Designing a small binder for a NifB/NifX family protein

A cysteine on a beta strand, flanked in sequence by a methionine and a glycine, marks this site on the NifB/NifX family molybdenum-iron cluster-binding protein from Methanomicrobiales.

The target sequence is: MSGSGENGTRRVAIAVDGNGVSSHFGHCEKFTVYHIRNREIFHHEIILNPGHEPGKLPRLLASCGVTDILAGGMGMKAVQLFEEQGIHVMCGITGPVDQVIRAFCEDRITAGESTCHHLGCDE

The starting design, a helical minibinder of 66 residues, is: SNYREAFVRKSYEVLEKYRNSSFEELYDALFALAKEFAKENGMSEEEFLELLQLLSEVFEELRKLR

Predicted starting complex, target first:
């Protein structure tokens, strides 16, 4: 169920380092905010990370109309602060940013790859 | 770490329940499980970040099963 976004528009922020999703949202170089409607990106913008200050990033991204945040990781307090702003949180996300956002639009969320011997994978 | 096997086991229960849901819905259910798991086990920030890595691994495996 969509809890926000007018006319089905989502504004998805990805925490970025280089060309990949950052491992921690608070220390990333920037956020790329994708505007998505009908599973298509029609606009994007970049927000440079202003630096470390507790609570600042969730409020900043909310003020920009962000509806979703994707990152490799964030602490429990940050998750809480995003959710208090009504922002959908997805963590454990890795990979090239352009591939990640495309997968998100197509409901093919791809989490990062790591060694998975515990699950008995033969891959 | 002993929590990894417990988390994986509970994740397969989530897959069964969300078998016909969107991948986003499946992911959200796993993330909710991870948050509950972290709270129940009093996980530190570092442990929670490790759990999120496990979440990614588990999600990839469950995605393949669908």
């Amino acid at each position: 169920m969509s809890g926000s976004g007018e006319n089905g528009t989502r504004r998805v922020a990805i925490a970025v380092d280089g060309n990949g999703v950052s491992s921690h949202f608070g220390h990333c170089e920037k956020f790329t905010v994708y505007h998505i409607r009908n599973r298509e990106i029609f606009h994007h913008e970049i927000i440079l990370n202003p630096g470390h200050e507790p609570g600042k990033l969730p409020r900043l991204l909310a003020s920009c109309g962000v509806t979703d945040i994707l990152a490799g990781g964030m602490g429990m307090k940050a998750v809480q602060l995003f959710e208090e702003q009504g922002i959908h949180v997805m963590c454990g996300i890795t990979g090239p940013v352009d591939q990640v956002i495309r997968a998100f639009c197509e409901d093919r969320i791809t989490a990062g790859e790591s060694t998975c011997h515990h699950l008995g994978c033969d891959e | 770490s002993n929590y990894r096997e417990a988390f994986v086991r509970k994740s397969y229960e989530v897959l069964e329940k969300y078998r016909n849901s969107s991948f986003e819905e499946l992911y959200d259910a796993l993330f909710a499980l991870a948050k509950e798991f972290a709270k129940e086990n009093g996980m530190s920030e570092e442990e929670f970040l490790e759990l999120l890595q496990l979440l990614s691994e588990v999600f990839e495996e469950l995605r393949k099963l669908r």

All structures here are models, so every effect on binding is computed rather than measured.

That cysteine is target C91. The binder's second helix lies against its strand, while the third reaches the surrounding loops. Each candidate edits the incumbent, meaning the best binder so far.

Q: Binder F48, on the third helix, rests against target G75 and M76. What does F to Y at position 48 do?

A: The candidate ranks lower. The binder shifts, Y48 keeps only target M76, and binder L49 leaves target G73 and M74. The added hydroxyl may fit poorly against this loop.

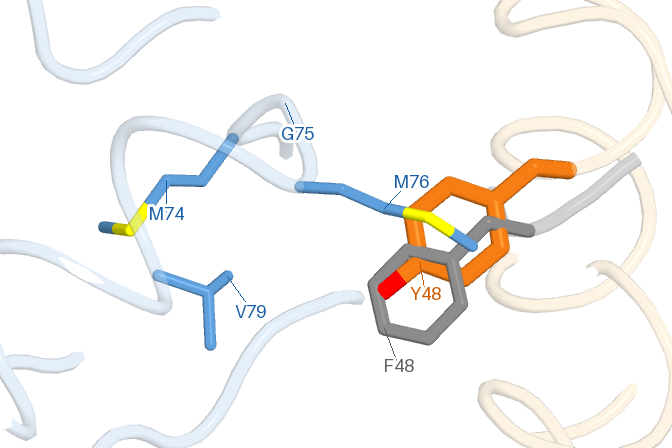
F to Y at position 48, old side chain gray and new orange, with target M74, G75, M76 and V79 in blue. In every panel, a dashed line is a polar contact in that particular model; only those that persist from model to model count as bonds in the text.

Q: Binder K35, on the second helix, forms a salt bridge with target E83. How does K to Y at position 35 fare?

A: Computed binding is about the same, and the incumbent stays. Y35 lies against target M76 and V79, so nonpolar contact may offset the lost charge pair.

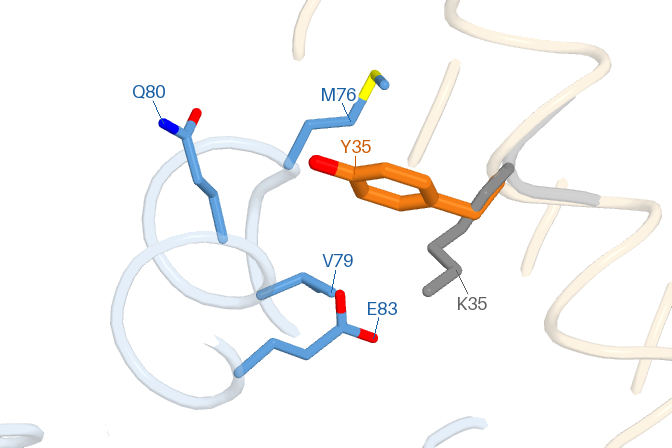
K to Y at position 35, with target M76, V79 and E83.

Q: Binder S22, in a loop, only grazes target D107. What about S to A at position 22?

A: It ranks about level and is not kept. Alanine grazes the same residue, suggesting the hydroxyl adds little.

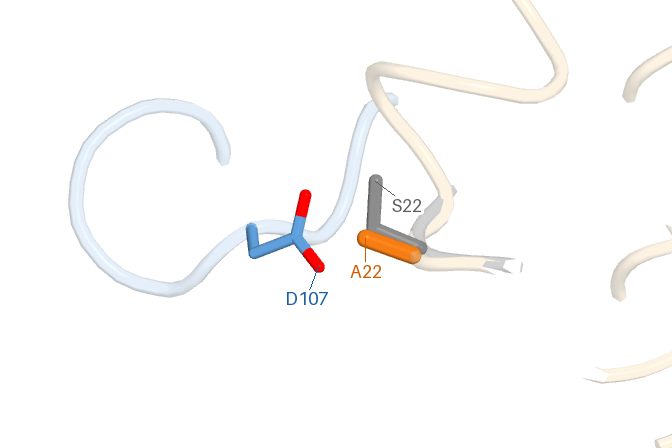
S to A at position 22, with target D107.

Q: Binder E60, on the third helix, touches target A111 and hydrogen-bonds to its backbone. What follows from E to R at position 60?

A: A large predicted loss, with no reliable placement of the binder. Arginine probably cannot replace glutamate as a hydrogen-bond acceptor for that backbone.

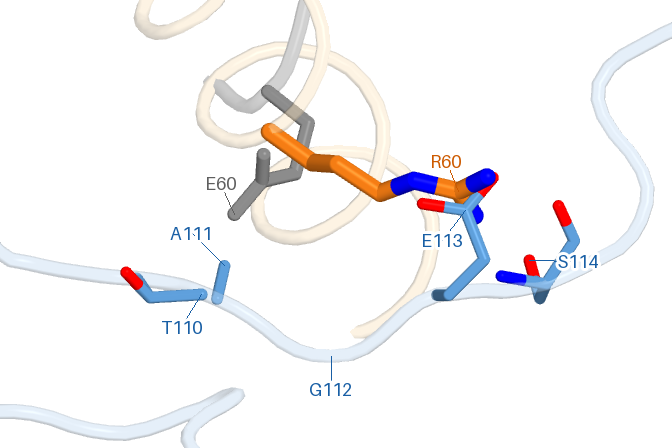
E to R at position 60, overlaid on the incumbent's pose near target T110, A111 and E113.

Q: Binder F31, on the second helix, sits against target V79, V89 and C91. How does F to Y at position 31 do?

A: Computed binding goes down sharply, and the pose is uncertain. This greasy patch likely offers a buried hydroxyl no partner.

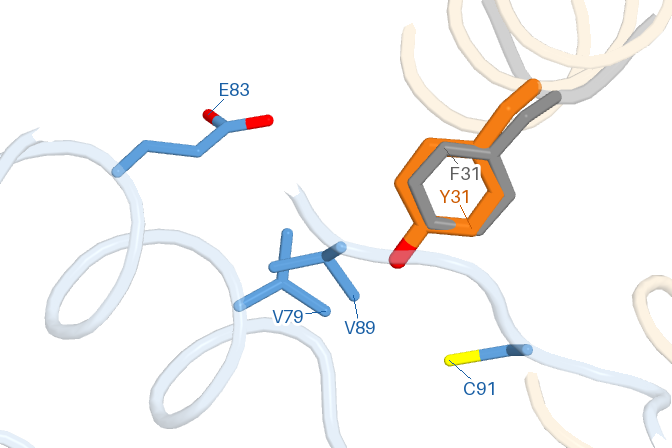
F to Y at position 31, with target V79, V89 and C91.

Q: Binder L52, on the third helix, also touches target C91. What does L to I at position 52 bring?

A: It ranks far lower, without a dependable pose. Isoleucine branches closer to the backbone, so shape may matter here beyond size and greasiness.

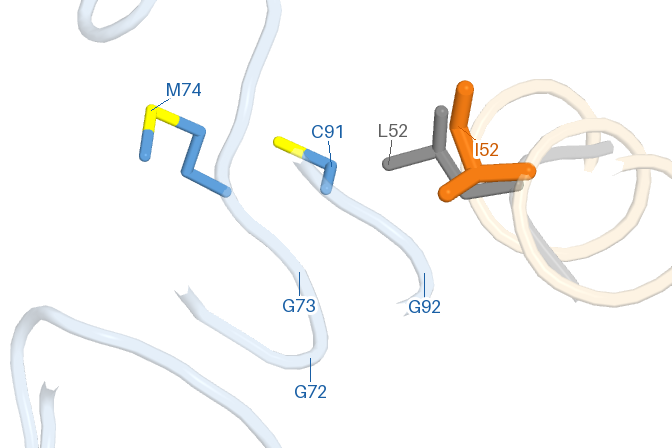
L to I at position 52, overlaid on the incumbent's pose near target C91 and G92.

Q: Binder S22 skims target D107, and binder L55 has no steady target contact. What about S to D at position 22 with L to F at position 55?

A: The pair is expected to hurt badly, and no clear complex emerges. Repulsion from target D107 or crowding by the new ring could contribute, but their effects cannot be separated.

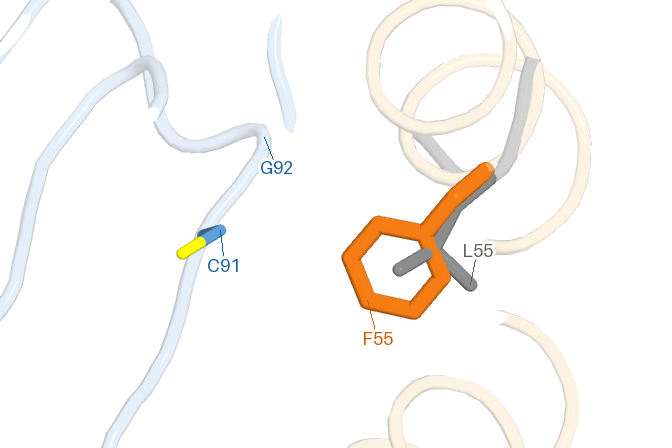
L to F at position 55, overlaid on the incumbent's pose near target C91 and G92.

Q: Binder F23, early in the second helix, touches target D107 and makes a backbone hydrogen bond to it. What does F to V at position 23 do?

A: It gives a predicted gain and becomes the incumbent. V23 keeps both interactions, and binder F59 now also reaches target T110. A smaller nonpolar side chain may let this end settle better.

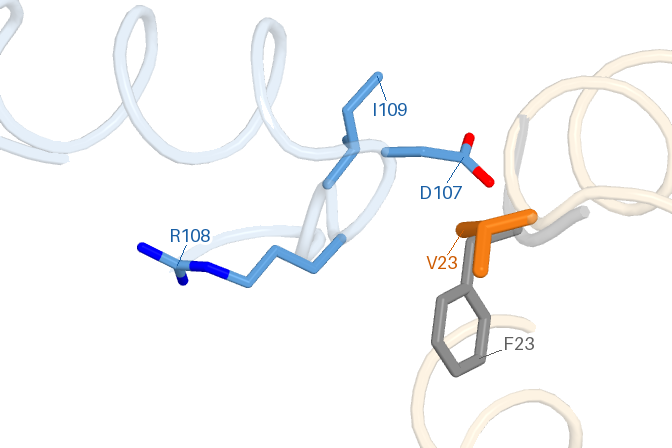
F to V at position 23, with target D107, R108 and I109.

Q: Binder F59, on the third helix, leans on target I109 and T110. How does F to Y at position 59 fare?

A: The candidate is much less likely to bind, by the model, and has no trustworthy pose. Burying a hydroxyl beside target I109 may be costly.

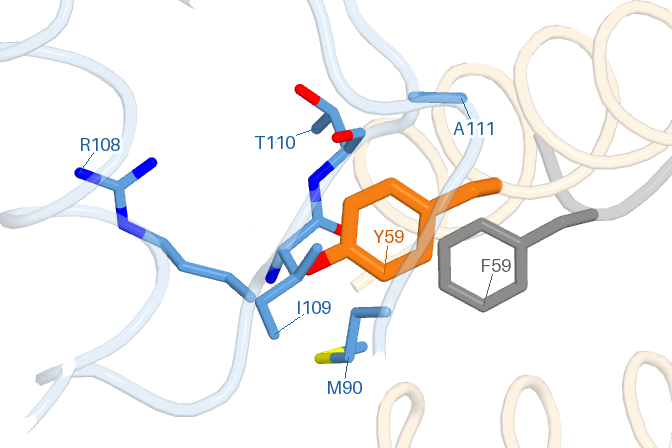
F to Y at position 59, overlaid on the incumbent's pose near target M90, I109 and T110.

Q: Binder F31 still covers target V79, V89 and C91. What about F to L at position 31?

A: It ranks far lower, with its placement unresolved. Since tyrosine also loses, the patch seems to need both a broad ring and a nonpolar tip.

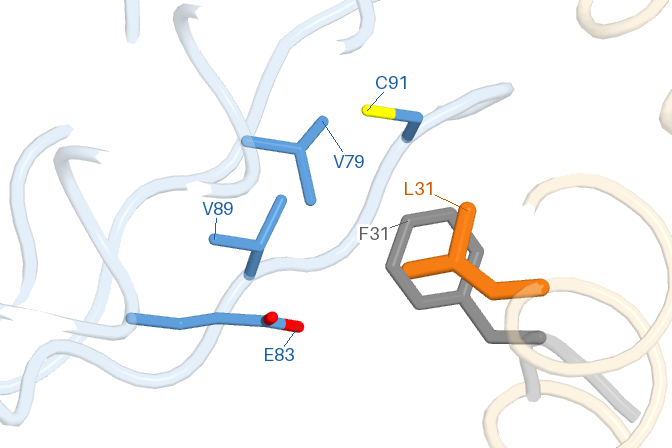
F to L at position 31, with target V79, V89 and C91.

Q: Binder E45, on the third helix, has no steady target contact in the incumbent. What follows from E to Q at position 45?

A: Computed binding goes down steeply, and the model finds no convincing pose. The contacts do not explain this.

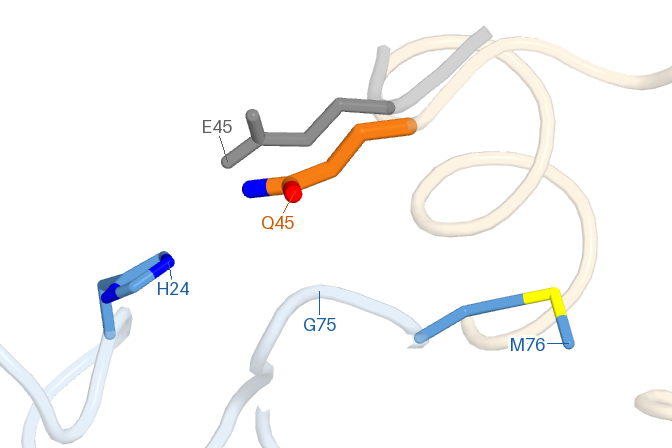
E to Q at position 45, overlaid on the incumbent's pose near target H24, G75 and M76.

Q: Binder L26 makes no lasting target contact, while binder L49 meets target G73 and M74. How do L to F at position 26 and L to M at position 49 fare together?

A: The candidate ranks higher, and both edits carry forward. F26 still lacks a steady target partner, and M49 meets the same two residues. Better packing within the binder or a suppler fit to the loop is possible, but neither edit can be credited alone.

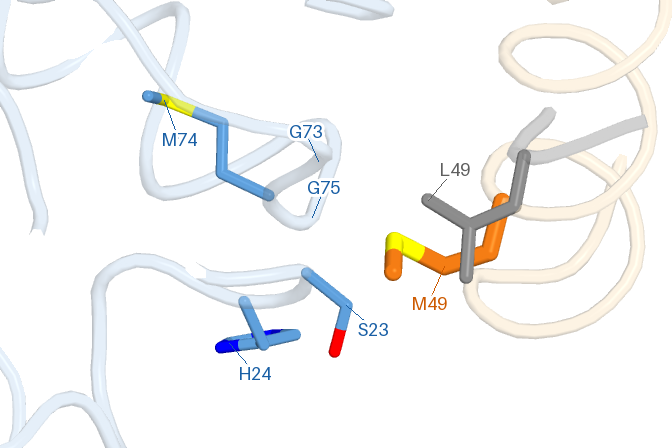
L to M at position 49, with target H24, G73 and M74.

Q: Binder V23 touches target D107 and I109, with a backbone hydrogen bond to the former. What does V to D at position 23 bring?

A: The predicted loss is large. D23 merely brushes target D107, R108 and I109, and binder F59 and R63 lose target T110. The new carboxylate is probably repelled by target D107.

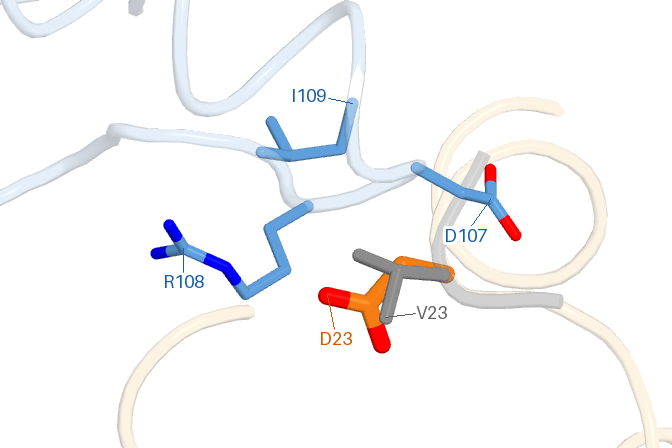
V to D at position 23, with target D107, R108 and I109.

Q: Binder E25 has no regular target partner, and binder F48 covers target G75, M76 and V79. What about E to L at position 25 with F to N at position 48?

A: Together they are expected to hurt greatly, leaving no reliable pose. Losing the ring's broad surface is a plausible cause, though the other edit may share the blame.

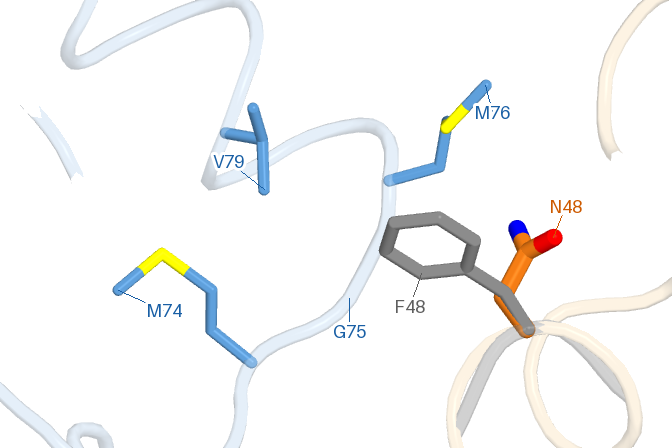
F to N at position 48, overlaid on the incumbent's pose near target G75, M76 and V79.

Q: Binder K35 still pairs with target E83. What does K to E at position 35 do?

A: Computed binding goes down. E35 puts a negative charge near target E83, and binder R63 loses target T110. Whereas tyrosine offers packing in exchange for the salt bridge, glutamate apparently offers only repulsion.

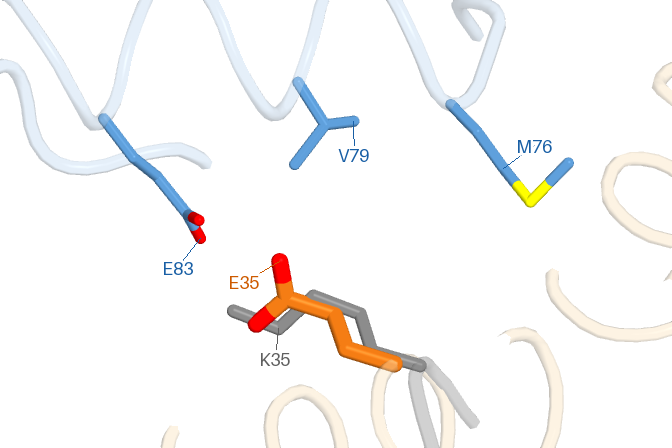
K to E at position 35, with target M76, V79 and E83.

Q: Binder E24 forms a salt bridge with target R10, touches target H88 and I109, and makes a backbone hydrogen bond to target D107. It also lies near the like charges of target D68 and D107. Binder F31 covers target V79, V89 and C91. How does E to K at position 24 fare with F to L at position 31?

A: The candidate ranks far lower and cannot be placed with confidence. The leucine edit alone already causes a large predicted loss, so this says little about lysine.

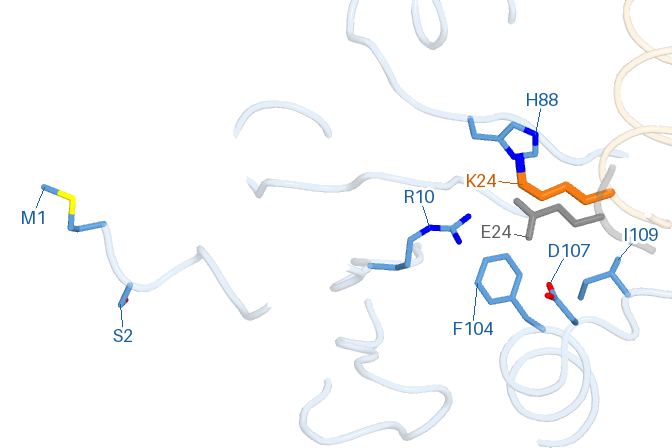
E to K at position 24, with target R10, H88 and D107.

Q: Binder F48 lies over target G75, M76 and V79. What follows from F to W at position 48?

A: This candidate is more likely to bind, by the model, and becomes the incumbent. W48 keeps target G75 and M76 and adds a hydrogen bond to the backbone of target M74. Tryptophan seems to combine a broad ring with a donor better placed than tyrosine's hydroxyl.

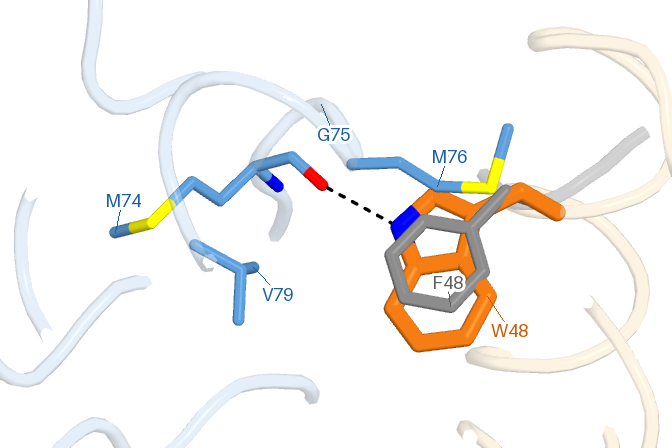
F to W at position 48, with target M74, G75 and M76.

Q: Binder E24 retains its salt bridge to target R10, its contact with target H88 and its backbone bond to target D107. What does E to Y at position 24 bring?

A: A predicted loss. Y24 keeps the backbone bond, hydrogen-bonds to target D68 and H88, and touches target H88, M90 and F104. These contacts apparently do not repay the missing salt bridge.

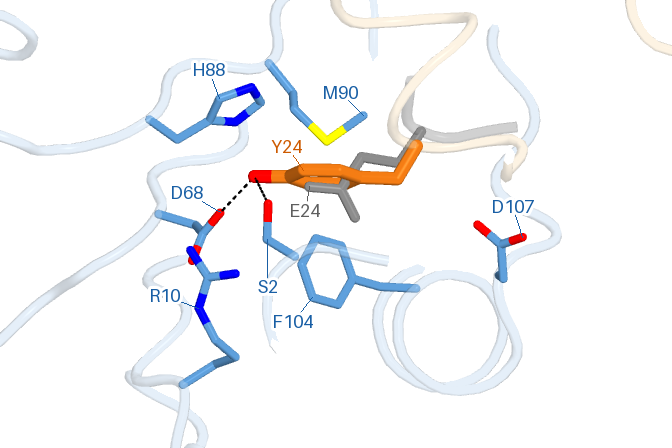
E to Y at position 24, with target R10, D68, H88, M90 and F104.

Q: Binder E45 now just skims target G75 and M76. How does E to T at position 45 do?

A: It ranks far lower, with no settled pose. Contacts again offer little explanation. Since glutamine also loses, the negative charge may matter.

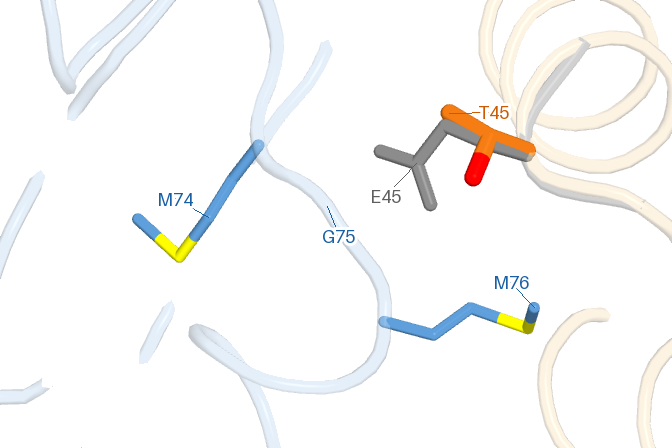
E to T at position 45, overlaid on the incumbent's pose near target M74, G75 and M76.

The best design carries V23, F26, W48 and M49. It ranks far higher than the start, and its interface is predicted with confidence.

Its sequence is: SNYREAFVRKSYEVLEKYRNSSVEEFYDALFALAKEFAKENGMSEEEWMELLQLLSEVFEELRKLR

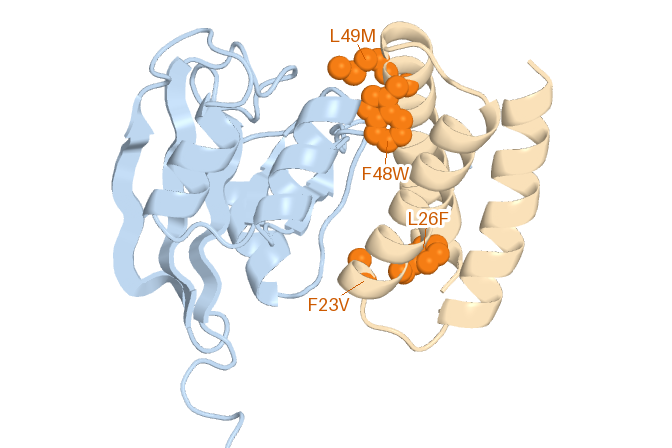
The final complex, target pale blue and binder pale orange, with side chains that differ from the start as orange spheres.

The predictions favor a closely fitted nonpolar center, with binder F31 and L52 around target C91, and binder F59 on target I109. At target loop residues G73 to G75, they favor binder W48, whose ring both packs and donates a hydrogen bond, beside binder M49, supported only together with F26. Binder position 23 suits a small nonpolar side chain.

Around this center, they favor binder E24 facing target R10, binder E60 at the backbone of target A111, and binder K35 facing target E83, though tyrosine at 35 does about as well. Binder Y27, D28 and S56 add modelled hydrogen bonds but are untested. Binder E45 is worth keeping despite its scant contact.

On the binder, the predictions argue against tyrosine at 24, 31, 48 or 59, leucine at 31, isoleucine at 52, arginine at 60, and acids at 23 or 35, where the target presents acids of its own.